# Redesigning a strand-and-helix minibinder against a WG repeat-containing protein

The target is a WG repeat-containing protein from *Bacteroides*, possibly a single domain of it. The surface covered by the binder runs along the target's first strands: Lys6 to Ile9, then Ser14 to Gly17. Between them lies a loop carrying Leu10, Leu11, Glu12 and Tyr13. Much of this surface is greasy (Ile7, Ile9, Leu11, Tyr13, Ile16), with polar or charged residues at its margins, among them Lys6, His15, Asn18 and Glu38.

Target sequence: MDINGKIVILLEYSHIGNLENNRARAYKDSKLGIINSEGKVIIPIEYTNIGNFENNRPQAYKDGKIGIINSEGKVIIPIEYTNIGNFENNRSHVHKGKKQGIINSKGKVIVPVEYNYIGRFHNGHAKAQRNNKMIFIDEMGNEV

The binder is an 81-residue minibinder. Its fourth strand lies against the target, with backbone hydrogen bonds from Phe45 to Ile16, Ala50 to Ile9 and Ala52 to Ile7. Pro47 in that strand sits against Leu11, Tyr13 and Ile16. The second helix adds Leu67 against Tyr13, Leu71 against Ile16, Met68 against the Ile35 to Gly39 stretch, and a salt bridge from Arg65 to Glu38.

Starting binder sequence: MRILSSRVRLKRRGRLVIVDLRVEDRRGRRYSVEFVFRRRSPDSFSPLRAIAEARLARDRRAMRRLLMAALARARRAAARQ

The predicted pose of the binder on its target:
């Protein structure tokens, strides 16, 4: 309604959270993005959740899958995994459903996501299970 | 655009926050805009609407900057509640 030459504007956000490090969570239609103190969209409102920016590598959630983005919204690890484990020695066990593999912190696939189980590495080798057979793999994913 | 003055009104025990801004553009033209927020929690506000003069309302970048400035004022005023 136009009253005295003024326009009523329904605003696009359902809510806006606290401003931390010049970033605030902005919500619309059950999706989340990030805006700055000037209202500039830093991360598009497309995610179901975004983790803490304190480590500069928040996990980003979309369509039941997990990836990692940076503070500028660039995708570092593709949003394709159902789980991403902690990074140890620049490596993380990742899952796509019942299959697991290993990626590095830059998102490079080291061990293909094809195994039912991959154990921890000891002396450069880990037990792994594929096709109901227990085998050993090296740190490059080569079966030995 | 710069903010010349502001006024914050609290309603419903601080759950509704109204921020009125008087602003000036680079050409010296002055505008009024009002933002209405609902406080969802101590740290979360829902911007419900803005009422702005047509020329200001069409400047989307200015409106986004003013929204954030109004939100900061709403947050400070509600925190004193």
């Amino acid at each position: 309604m136009d009253i005295n030459g003024k326009i009523v504007i329904l605003l696009e956000y359902s809510h806006i959270g606290n401003l931390e490090n010049n970033r605030a969570r902005a919500y619309k239609d059950s999706k989340l993005g990030i805006i700055n103190s000037e209202g500039k969209v830093i991360i598009p409102i497309e995610y179901t959740n975004i983790g803490n920016f304190e480590n500069n590598r928040p996990q980003a959630y979309k369509d039941g899958k997990i990836g990692i983005i940076n503070s500028e919204g660039k995708v570092i690890i593709p949003i394709e995994y159902t789980n991403i484990g902690n990074f140890e020695n620049n490596r993380s066990h990742v899952h796509k459903g019942k299959k697991q593999g290993i990626i590095n912190s830059k998102g490079k696939v080291i061990v293909p996501v094809e195994y039912n189980y991959i154990g921890r590495f000891h002396n450069g080798h880990a037990k792994a299970q594929r096709n109901n057979k227990m085998i050993f793999i090296d740190e490059m994913g080569n079966e030995v | 655009m710069r903010i010349l003055s502001s006024r914050v009104r609290l309603k419903r025990r601080g759950r509704l926050v109204i921020v009125d801004l008087r602003v000036e553009d680079r050409r010296g033209r002055r505008y009024s805009v009002e933002f209405v927020f609902r406080r969802r929690s101590p740290d979360s506000f829902s911007p419900l609407r803005a009422i702005a003069e047509a020329r200001l309302a069409r400047d989307r970048r200015a409106m986004r900057r003013l929204l954030m400035a109004a939100l900061a004022r709403a947050r400070r005023a509600a925190a004193r509640q």

Everything here, structures and outcomes alike, was computed from predicted models of the interface, not measured. Each variant was compared with the template, meaning the best design so far.

## 1. S44L and R64A

The binder was changed by S44L in strand 4 and R64A in helix 2. What followed for predicted binding was a plain enhancement. Ser44 had made only slight contact with the target's His15 and Ile16, whereas Leu44 sat firmly against His15. At position 64, both the arginine and the alanine that replaced it rested on Gly39. A likely contributor is the larger nonpolar surface of leucine, though the two changes were not separated. Both were carried into the template.

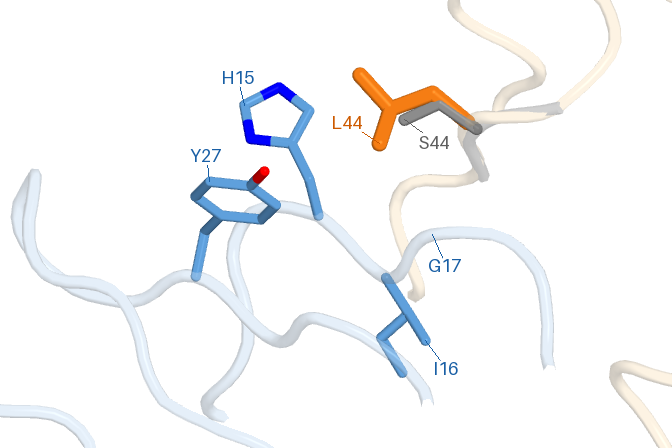
S44L near target residues His15, Ile16, Gly17 and Tyr27, with the old side chain in gray, the new one in orange and the target in blue. Only one of the repeated predictions is pictured each time, with dashes for its possible hydrogen bonds; the discussion ignores those that don't recur across predictions.

## 2. R40V and F45W

Against the template, the R40V and F45W variant was predicted to win on affinity, by a plain margin. Position 40, in strand 3, touched the target's His15 only lightly before and after. Position 45, in strand 4, kept its backbone pairing with Ile16. Two contacts elsewhere disappeared: Leu48's backbone bond to Leu11 and Met68's contact with Glu38. The listed contacts therefore do not explain the gain. Val40 and Trp45 both joined the template.

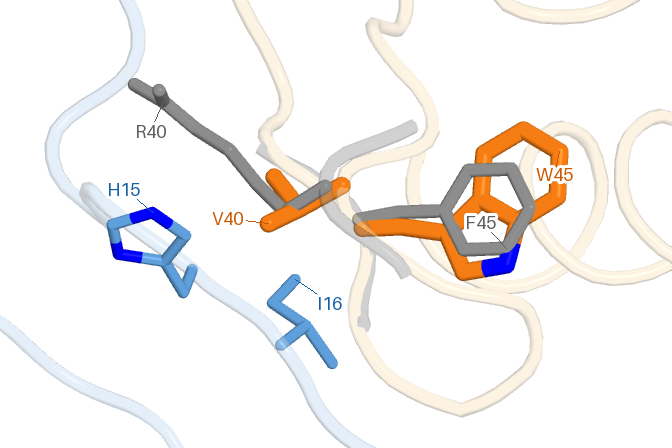
R40V and F45W beside target residues His15 and Ile16.

## 3. S32P and L67V

S32P and L67V, compared with the template, were predicted to preserve affinity for the target. Position 32, in strand 3, brushed the target's Lys6 with either residue. In helix 2, Leu67 had rested on Tyr13, while the shorter Val67 met Leu11 instead. Leu48 regained its backbone bond to Leu11, and Glu53 lost its contact with Lys6. Valine is still nonpolar, which may be why this greasy patch accepted it. The template stayed unchanged.

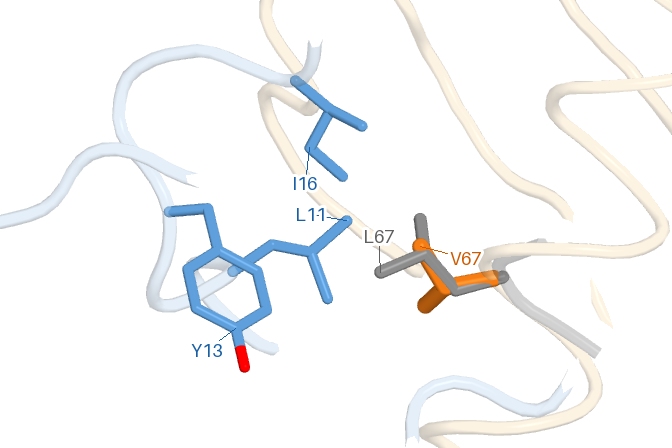
L67V beside target residues Leu11, Tyr13 and Ile16.

## 4. S46A and P47V

S46A and P47V left the binder, by prediction, about equally good. Ser46's side chain had hydrogen-bonded to the backbone of the target's Ser14; Ala46 gave that up and rested on His15. Val47 kept proline's contacts with Leu11 and Ile16, lost Tyr13, and added a backbone hydrogen bond to Ser14. Arg60 also formed a salt bridge with Glu12. These gains may have offset the losses, since both new residues were small and nonpolar. Neither change was carried forward.

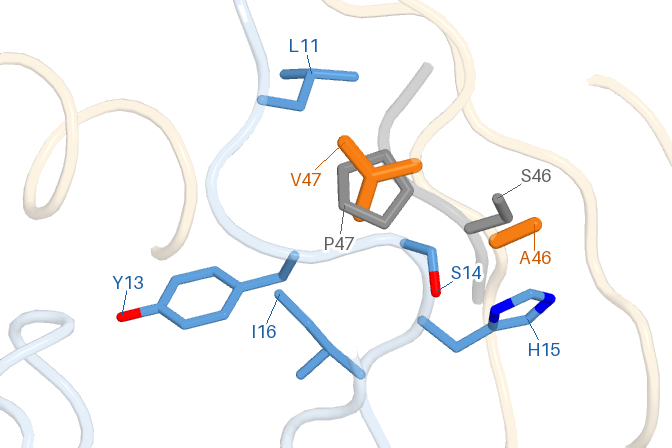
S46A and P47V near target residues Leu11, Tyr13, Ser14, His15 and Ile16.

## 5. P47E and A64R

The binder was changed by P47E in strand 4 and A64R in helix 2. What followed for predicted binding was severe impairment. In the template, Pro47 lay against the target's Leu11, Tyr13 and Ile16, and Ala64 against Gly39. The variant gave no trustworthy placement on the target, so it had no new contacts to read. A charged glutamate is a poor match for Pro47's largely nonpolar surroundings, which probably hurt. Arg64 had been present in the starting design, but the pair was not tested apart. The template was kept.

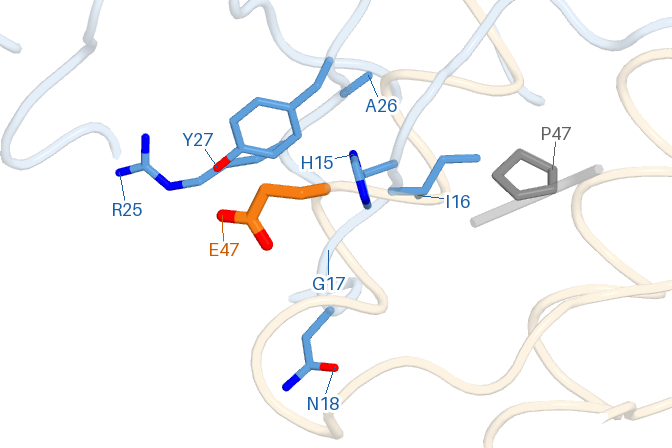
P47E, laid onto the earlier design's pose, near target residues His15 to Asn18 and Arg25 to Tyr27.

## 6. L44W and L48A

Against the template, the L44W and L48A variant was predicted to tie on affinity. Leu44 had rested on the target's His15 and Tyr27; Trp44 kept both and reached Ile16, Gly17 and Arg25 as well. Position 48, also in strand 4, made only light contact with the loop around Leu10 and Leu11 in either form. Tryptophan's larger surface plausibly explains the wider contact, but that brought no predicted net gain alongside L48A. The template still had Leu at both positions.

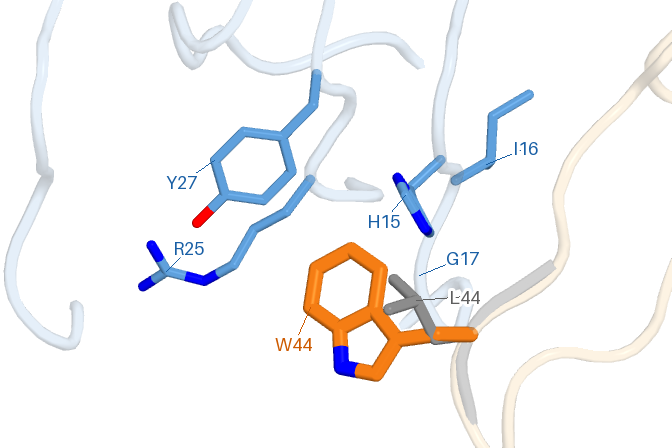
L44W among target residues His15, Ile16, Gly17, Arg25 and Tyr27.

## 7. S46L and L67F

S46L and L67F, compared with the template, were predicted to reduce affinity for the target drastically. Ser46 had bonded to the backbone of the target's Ser14, and Leu67 had rested on Tyr13. With both replaced, the model no longer placed the binder reliably. Two bulkier side chains may have been too much for the space available, but the result cannot be assigned to either one. The template was not altered.

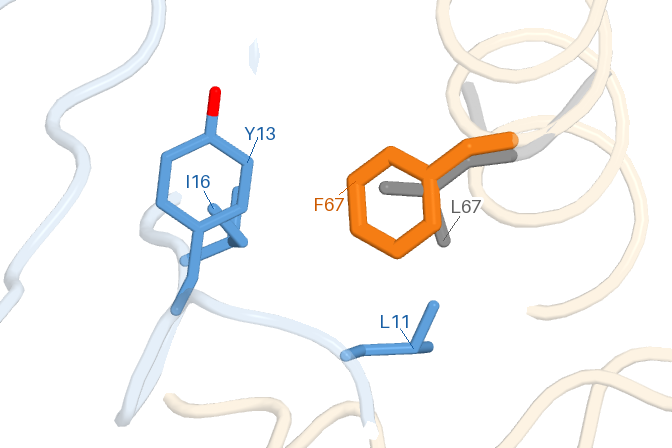
L67F beside target residues Leu11, Tyr13 and Ile16.

## 8. S32T and P42G

S32T and P42G left the binder about as good as before, by prediction. Thr32 formed a hydrogen bond to the target's Lys6, where Ser32 had made only glancing contact. In the loop before strand 4, Pro42 had lightly touched Asn18, and Gly42 had no lasting contact. Both sites lie toward the edge of the interface, so small polar gains and losses there may count for little. The template remained as it was.

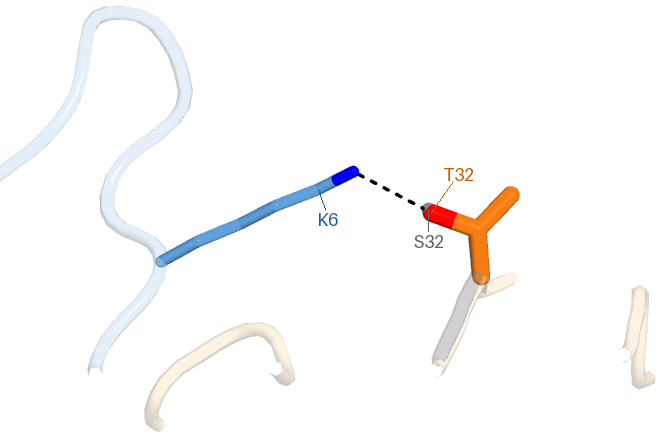
S32T beside target residue Lys6.

## 9. F35L and M68S

The binder was changed by F35L in strand 3 and M68S in helix 2. What followed for predicted binding was severe impairment. Phe35 had only grazed the target's Leu11, but Met68 had rested on Ile35 and Ser37. The variant yielded no dependable bound arrangement. Serine is smaller and more polar than methionine, so losing that nonpolar contact is a reasonable suspect, though F35L may have contributed. Neither change was kept.

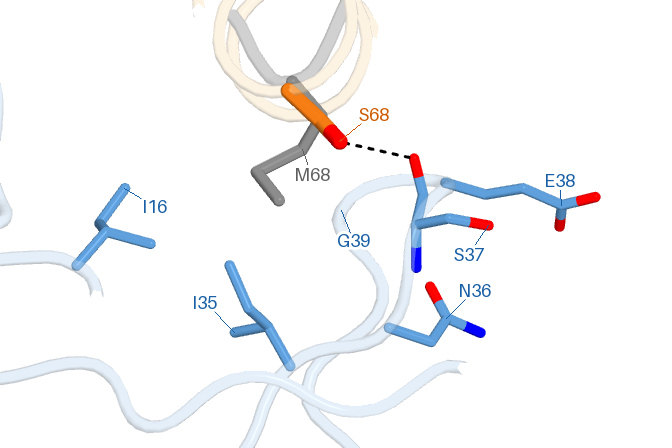
M68S near target residues Ile16 and Ile35 to Gly39.

## 10. P47F and L67N

Against the template, the P47F and L67N variant was predicted to lose on affinity by a large margin. The template's Pro47 touched the target's Leu11, Tyr13 and Ile16, and its Leu67 also met Tyr13. After the changes, no reliable placement remained. A bulky ring at 47 and a polar amide at 67 both depart from small or nonpolar residues at this shared patch, and either could be responsible. The template carried on with Pro47 and Leu67.

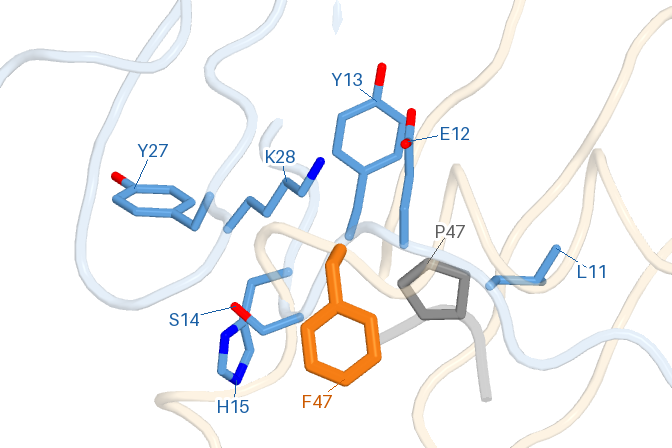
P47F, laid onto the earlier design's pose, near target residues Leu11 to His15, Tyr27 and Lys28.

## 11. R49L and M68H

R49L and M68H, compared with the template, were predicted to reduce affinity for the target greatly. Arg49, in strand 4, had rested on the target's Val8; Leu49 made only faint contact with Ile9, Leu10 and Leu11. His68 kept Ser37 but exchanged Ile35 for Leu19. Asp43 lost all its listed contacts with Asn18, including the backbone pairing. New contacts from Arg61 and Ala64 to Glu38 did not compensate. Histidine's greater polarity may suit the Ile35 contact less well than methionine. Neither change entered the template.

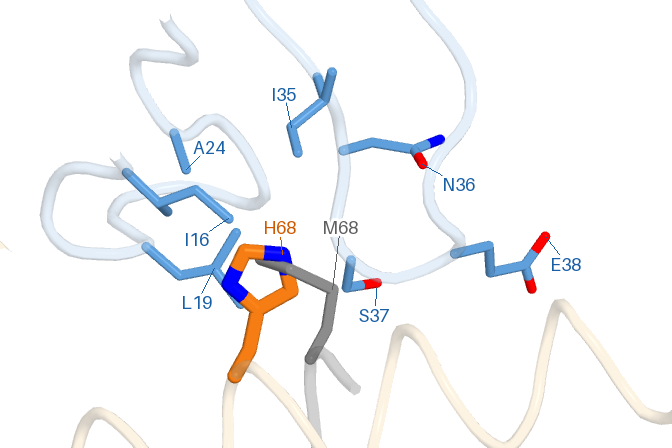
M68H near target residues Ile16, Leu19, Ala24 and Ile35 to Glu38.

## 12. V40L and P47L

V40L and P47L left the binder, by prediction, much weaker. Val40 had touched the target's His15 lightly, and Pro47 had covered Leu11, Tyr13 and Ile16. The variant had no confident arrangement from which to read contacts. Leucine is nonpolar, so greasiness alone does not secure this site; its greater length than valine at 47 may matter, although V40L was also present. The template was retained.

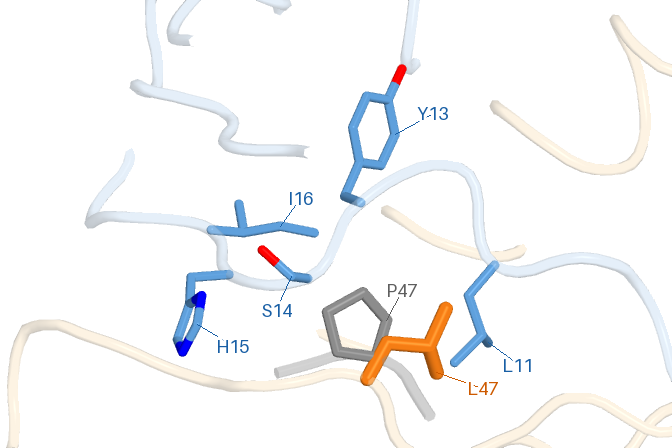
P47L near target residues Leu11, Tyr13, Ser14, His15 and Ile16.

## 13. S46M and R65Q

The binder was changed by S46M in strand 4 and R65Q in helix 2. What followed for predicted binding was no net effect. Met46 gave up serine's hydrogen bond to the target's Ser14 backbone and rested on His15. Gln65 stayed against Glu38 but, being uncharged, could not keep arginine's salt bridge. Neither polar link therefore seemed essential in this pairing. The template kept Ser46 and Arg65.

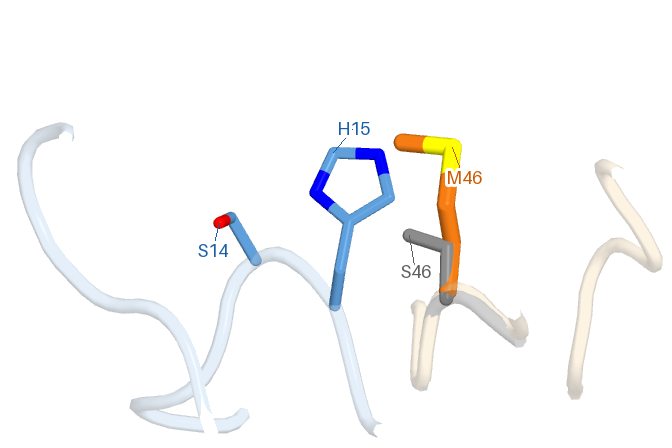
S46M beside target residues Ser14 and His15.

## 14. L44V and A50L

Against the template, the L44V and A50L variant was predicted to lose plainly on affinity. Val44 held on to the target's His15 but lost Tyr27. In mid-strand, Ala50 had paired backbone to backbone with Ile9 and rested on it; Leu50 had neither contact, only slight touches to Ile7, Val8 and Ile9. Arg49 also lost Val8, while Arg60 gained a salt bridge with Glu12. The extra bulk at 50 may have disturbed the strand pairing. The template was left alone.

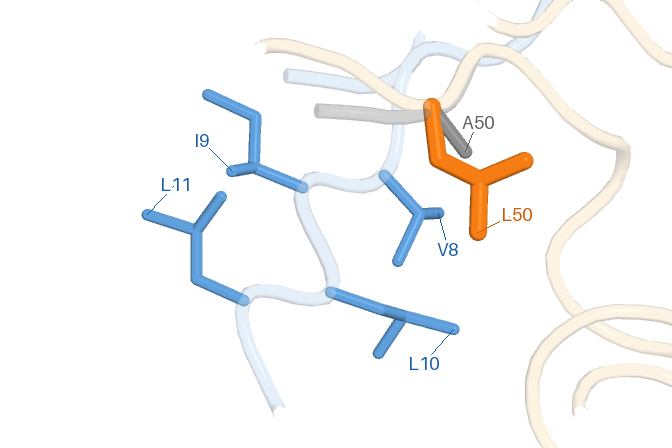
A50L near target residues Val8, Ile9, Leu10 and Leu11.

## 15. S46N and A50V

S46N and A50V, compared with the template, were predicted to reduce affinity for the target, a plain loss. Asn46 made only light contact with the target's Ser14 and His15, without serine's hydrogen bond. Val50 lost the backbone pairing with Ile9 and rested on Leu11, and Pro47 lost Tyr13. Valine is larger than alanine, which may again have upset the close fit. Ala50 and Ser46 remained in the template.

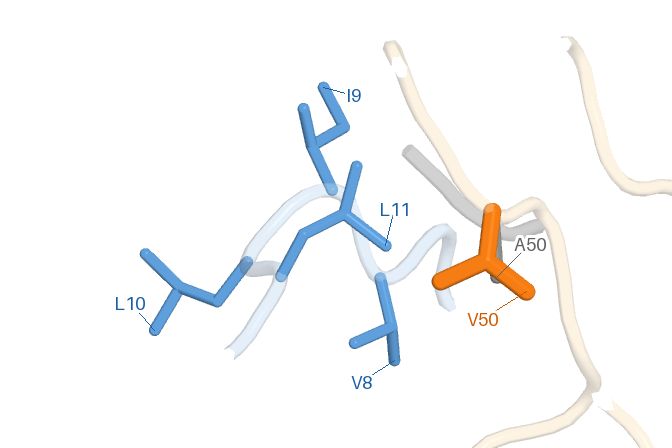
A50V near target residues Val8, Ile9, Leu10 and Leu11.

## 16. A50W and A64G

A50W and A64G left the binder plainly weaker, by prediction. Trp50 kept the backbone pairing with the target's Ile9 and added contact with Leu11. Gly64 touched Glu38 and Gly39 only lightly, where Ala64 had rested on Gly39. Elsewhere, Ala54 gained Ile7 and Arg65 gained a backbone bond to Glu38. The contacts do not account for the loss; tryptophan's bulk is one possible cause. The template did not change.

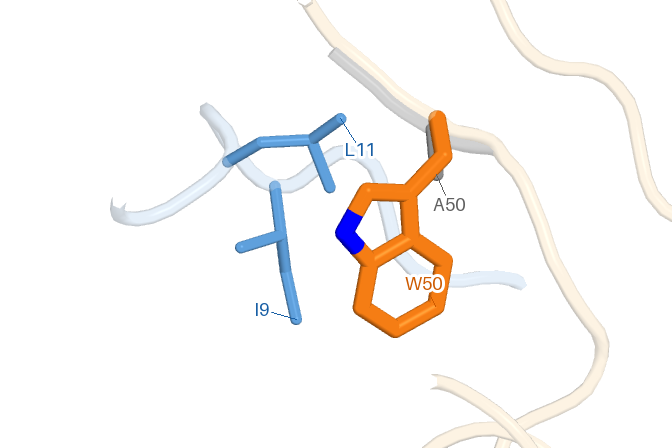
A50W beside target residues Ile9 and Leu11.

## 17. V40A and D43E

The binder was changed by V40A in strand 3 and D43E in the loop before strand 4. What followed for predicted binding was no net effect. Ala40 still only skimmed the target's His15. Glu43 preserved the backbone pairing and close contact with Asn18, but lost aspartate's additional hydrogen bond. Ser46 gained a hydrogen bond to His15. Glutamate keeps aspartate's charge, which may help explain the tolerance. The template retained Val40 and Asp43.

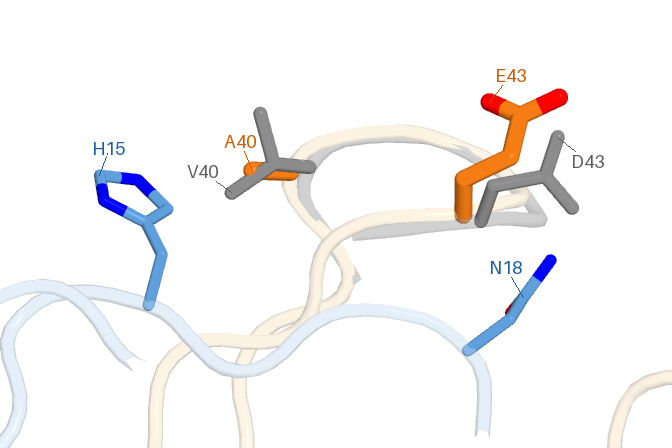
V40A and D43E beside target residues His15 and Asn18.

## 18. R49Y and R75A

Against the template, the R49Y and R75A variant was predicted to win on affinity, by a plain margin. Tyr49 still rested on the target's Val8. In helix 2, Ala75 lost arginine's hydrogen bond to Asn18 and only skimmed that residue. Meanwhile Trp45 gained a hydrogen bond to Asn18, and Leu67 added Ile16. Tyrosine's aromatic, uncharged side chain may suit Val8 better than arginine, but R75A was not tested separately. Both changes entered the template.

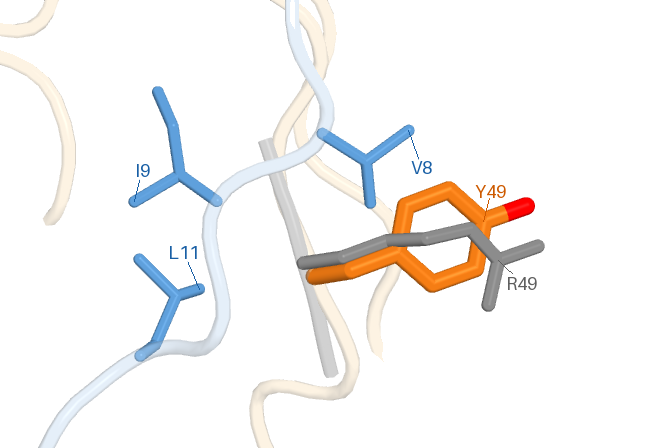
R49Y near target residues Val8, Ile9 and Leu11.

## The best design

This last variant was the overall best, predicted to bind far more strongly than the starting design. It carries R40V, S44L, F45W, R49Y, R64A and R75A.

Final binder sequence: MRILSSRVRLKRRGRLVIVDLRVEDRRGRRYSVEFVFRRVSPDLWSPLYAIAEARLARDRRAMARLLMAALARAARAAARQ

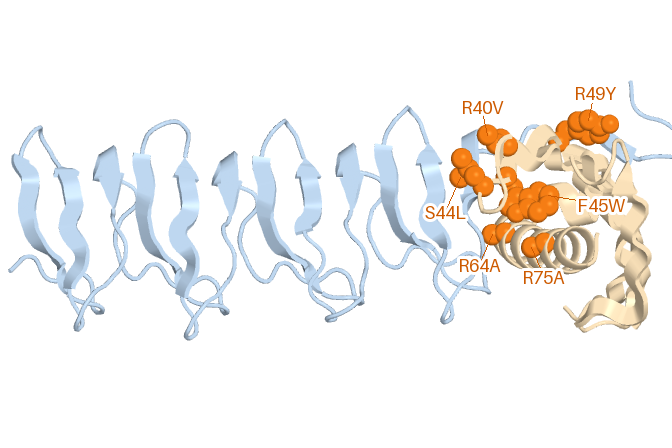
The whole final complex, with the target in pale blue, the binder in pale orange and the side chains that differ from the start as orange spheres.

## What this target wants from a binder

The predictions favor a strand that pairs with the target's Ile7, Ile9 and Ile16, backed by a helix with a nonpolar face. Position 50 is best kept as alanine: leucine, valine and tryptophan all came with predicted losses, though each had a partner change. Position 47 favors proline, with valine tolerated beside S46A. Glutamate, phenylalanine and leucine there all appeared in variants with severe predicted losses.

On the helix, position 67 calls for a medium-sized nonpolar residue: leucine, or valine beside S32P. Phenylalanine and asparagine appeared only in failing pairs. Methionine at 68 is the safer choice against Ile35 and Ser37, since serine and histidine both came with large predicted losses, again in pairs.

Toward His15 and Tyr27, position 44 favors a sizeable nonpolar side chain; leucine served well and tryptophan matched it. Tyrosine at 49 looks promising over Val8, while leucine there came with a poor result alongside M68H. Position 46 has more freedom, as alanine and methionine both held level without serine's hydrogen bond. So do the edge positions 32, 42 and 43, and Arg65's salt bridge to Glu38 seems useful but dispensable.

What to avoid, then, is bulk at 50, charge or bulk at 47, and polar replacements at 67 and 68. Because every variant carried two changes, testing these singly would be the most informative next step.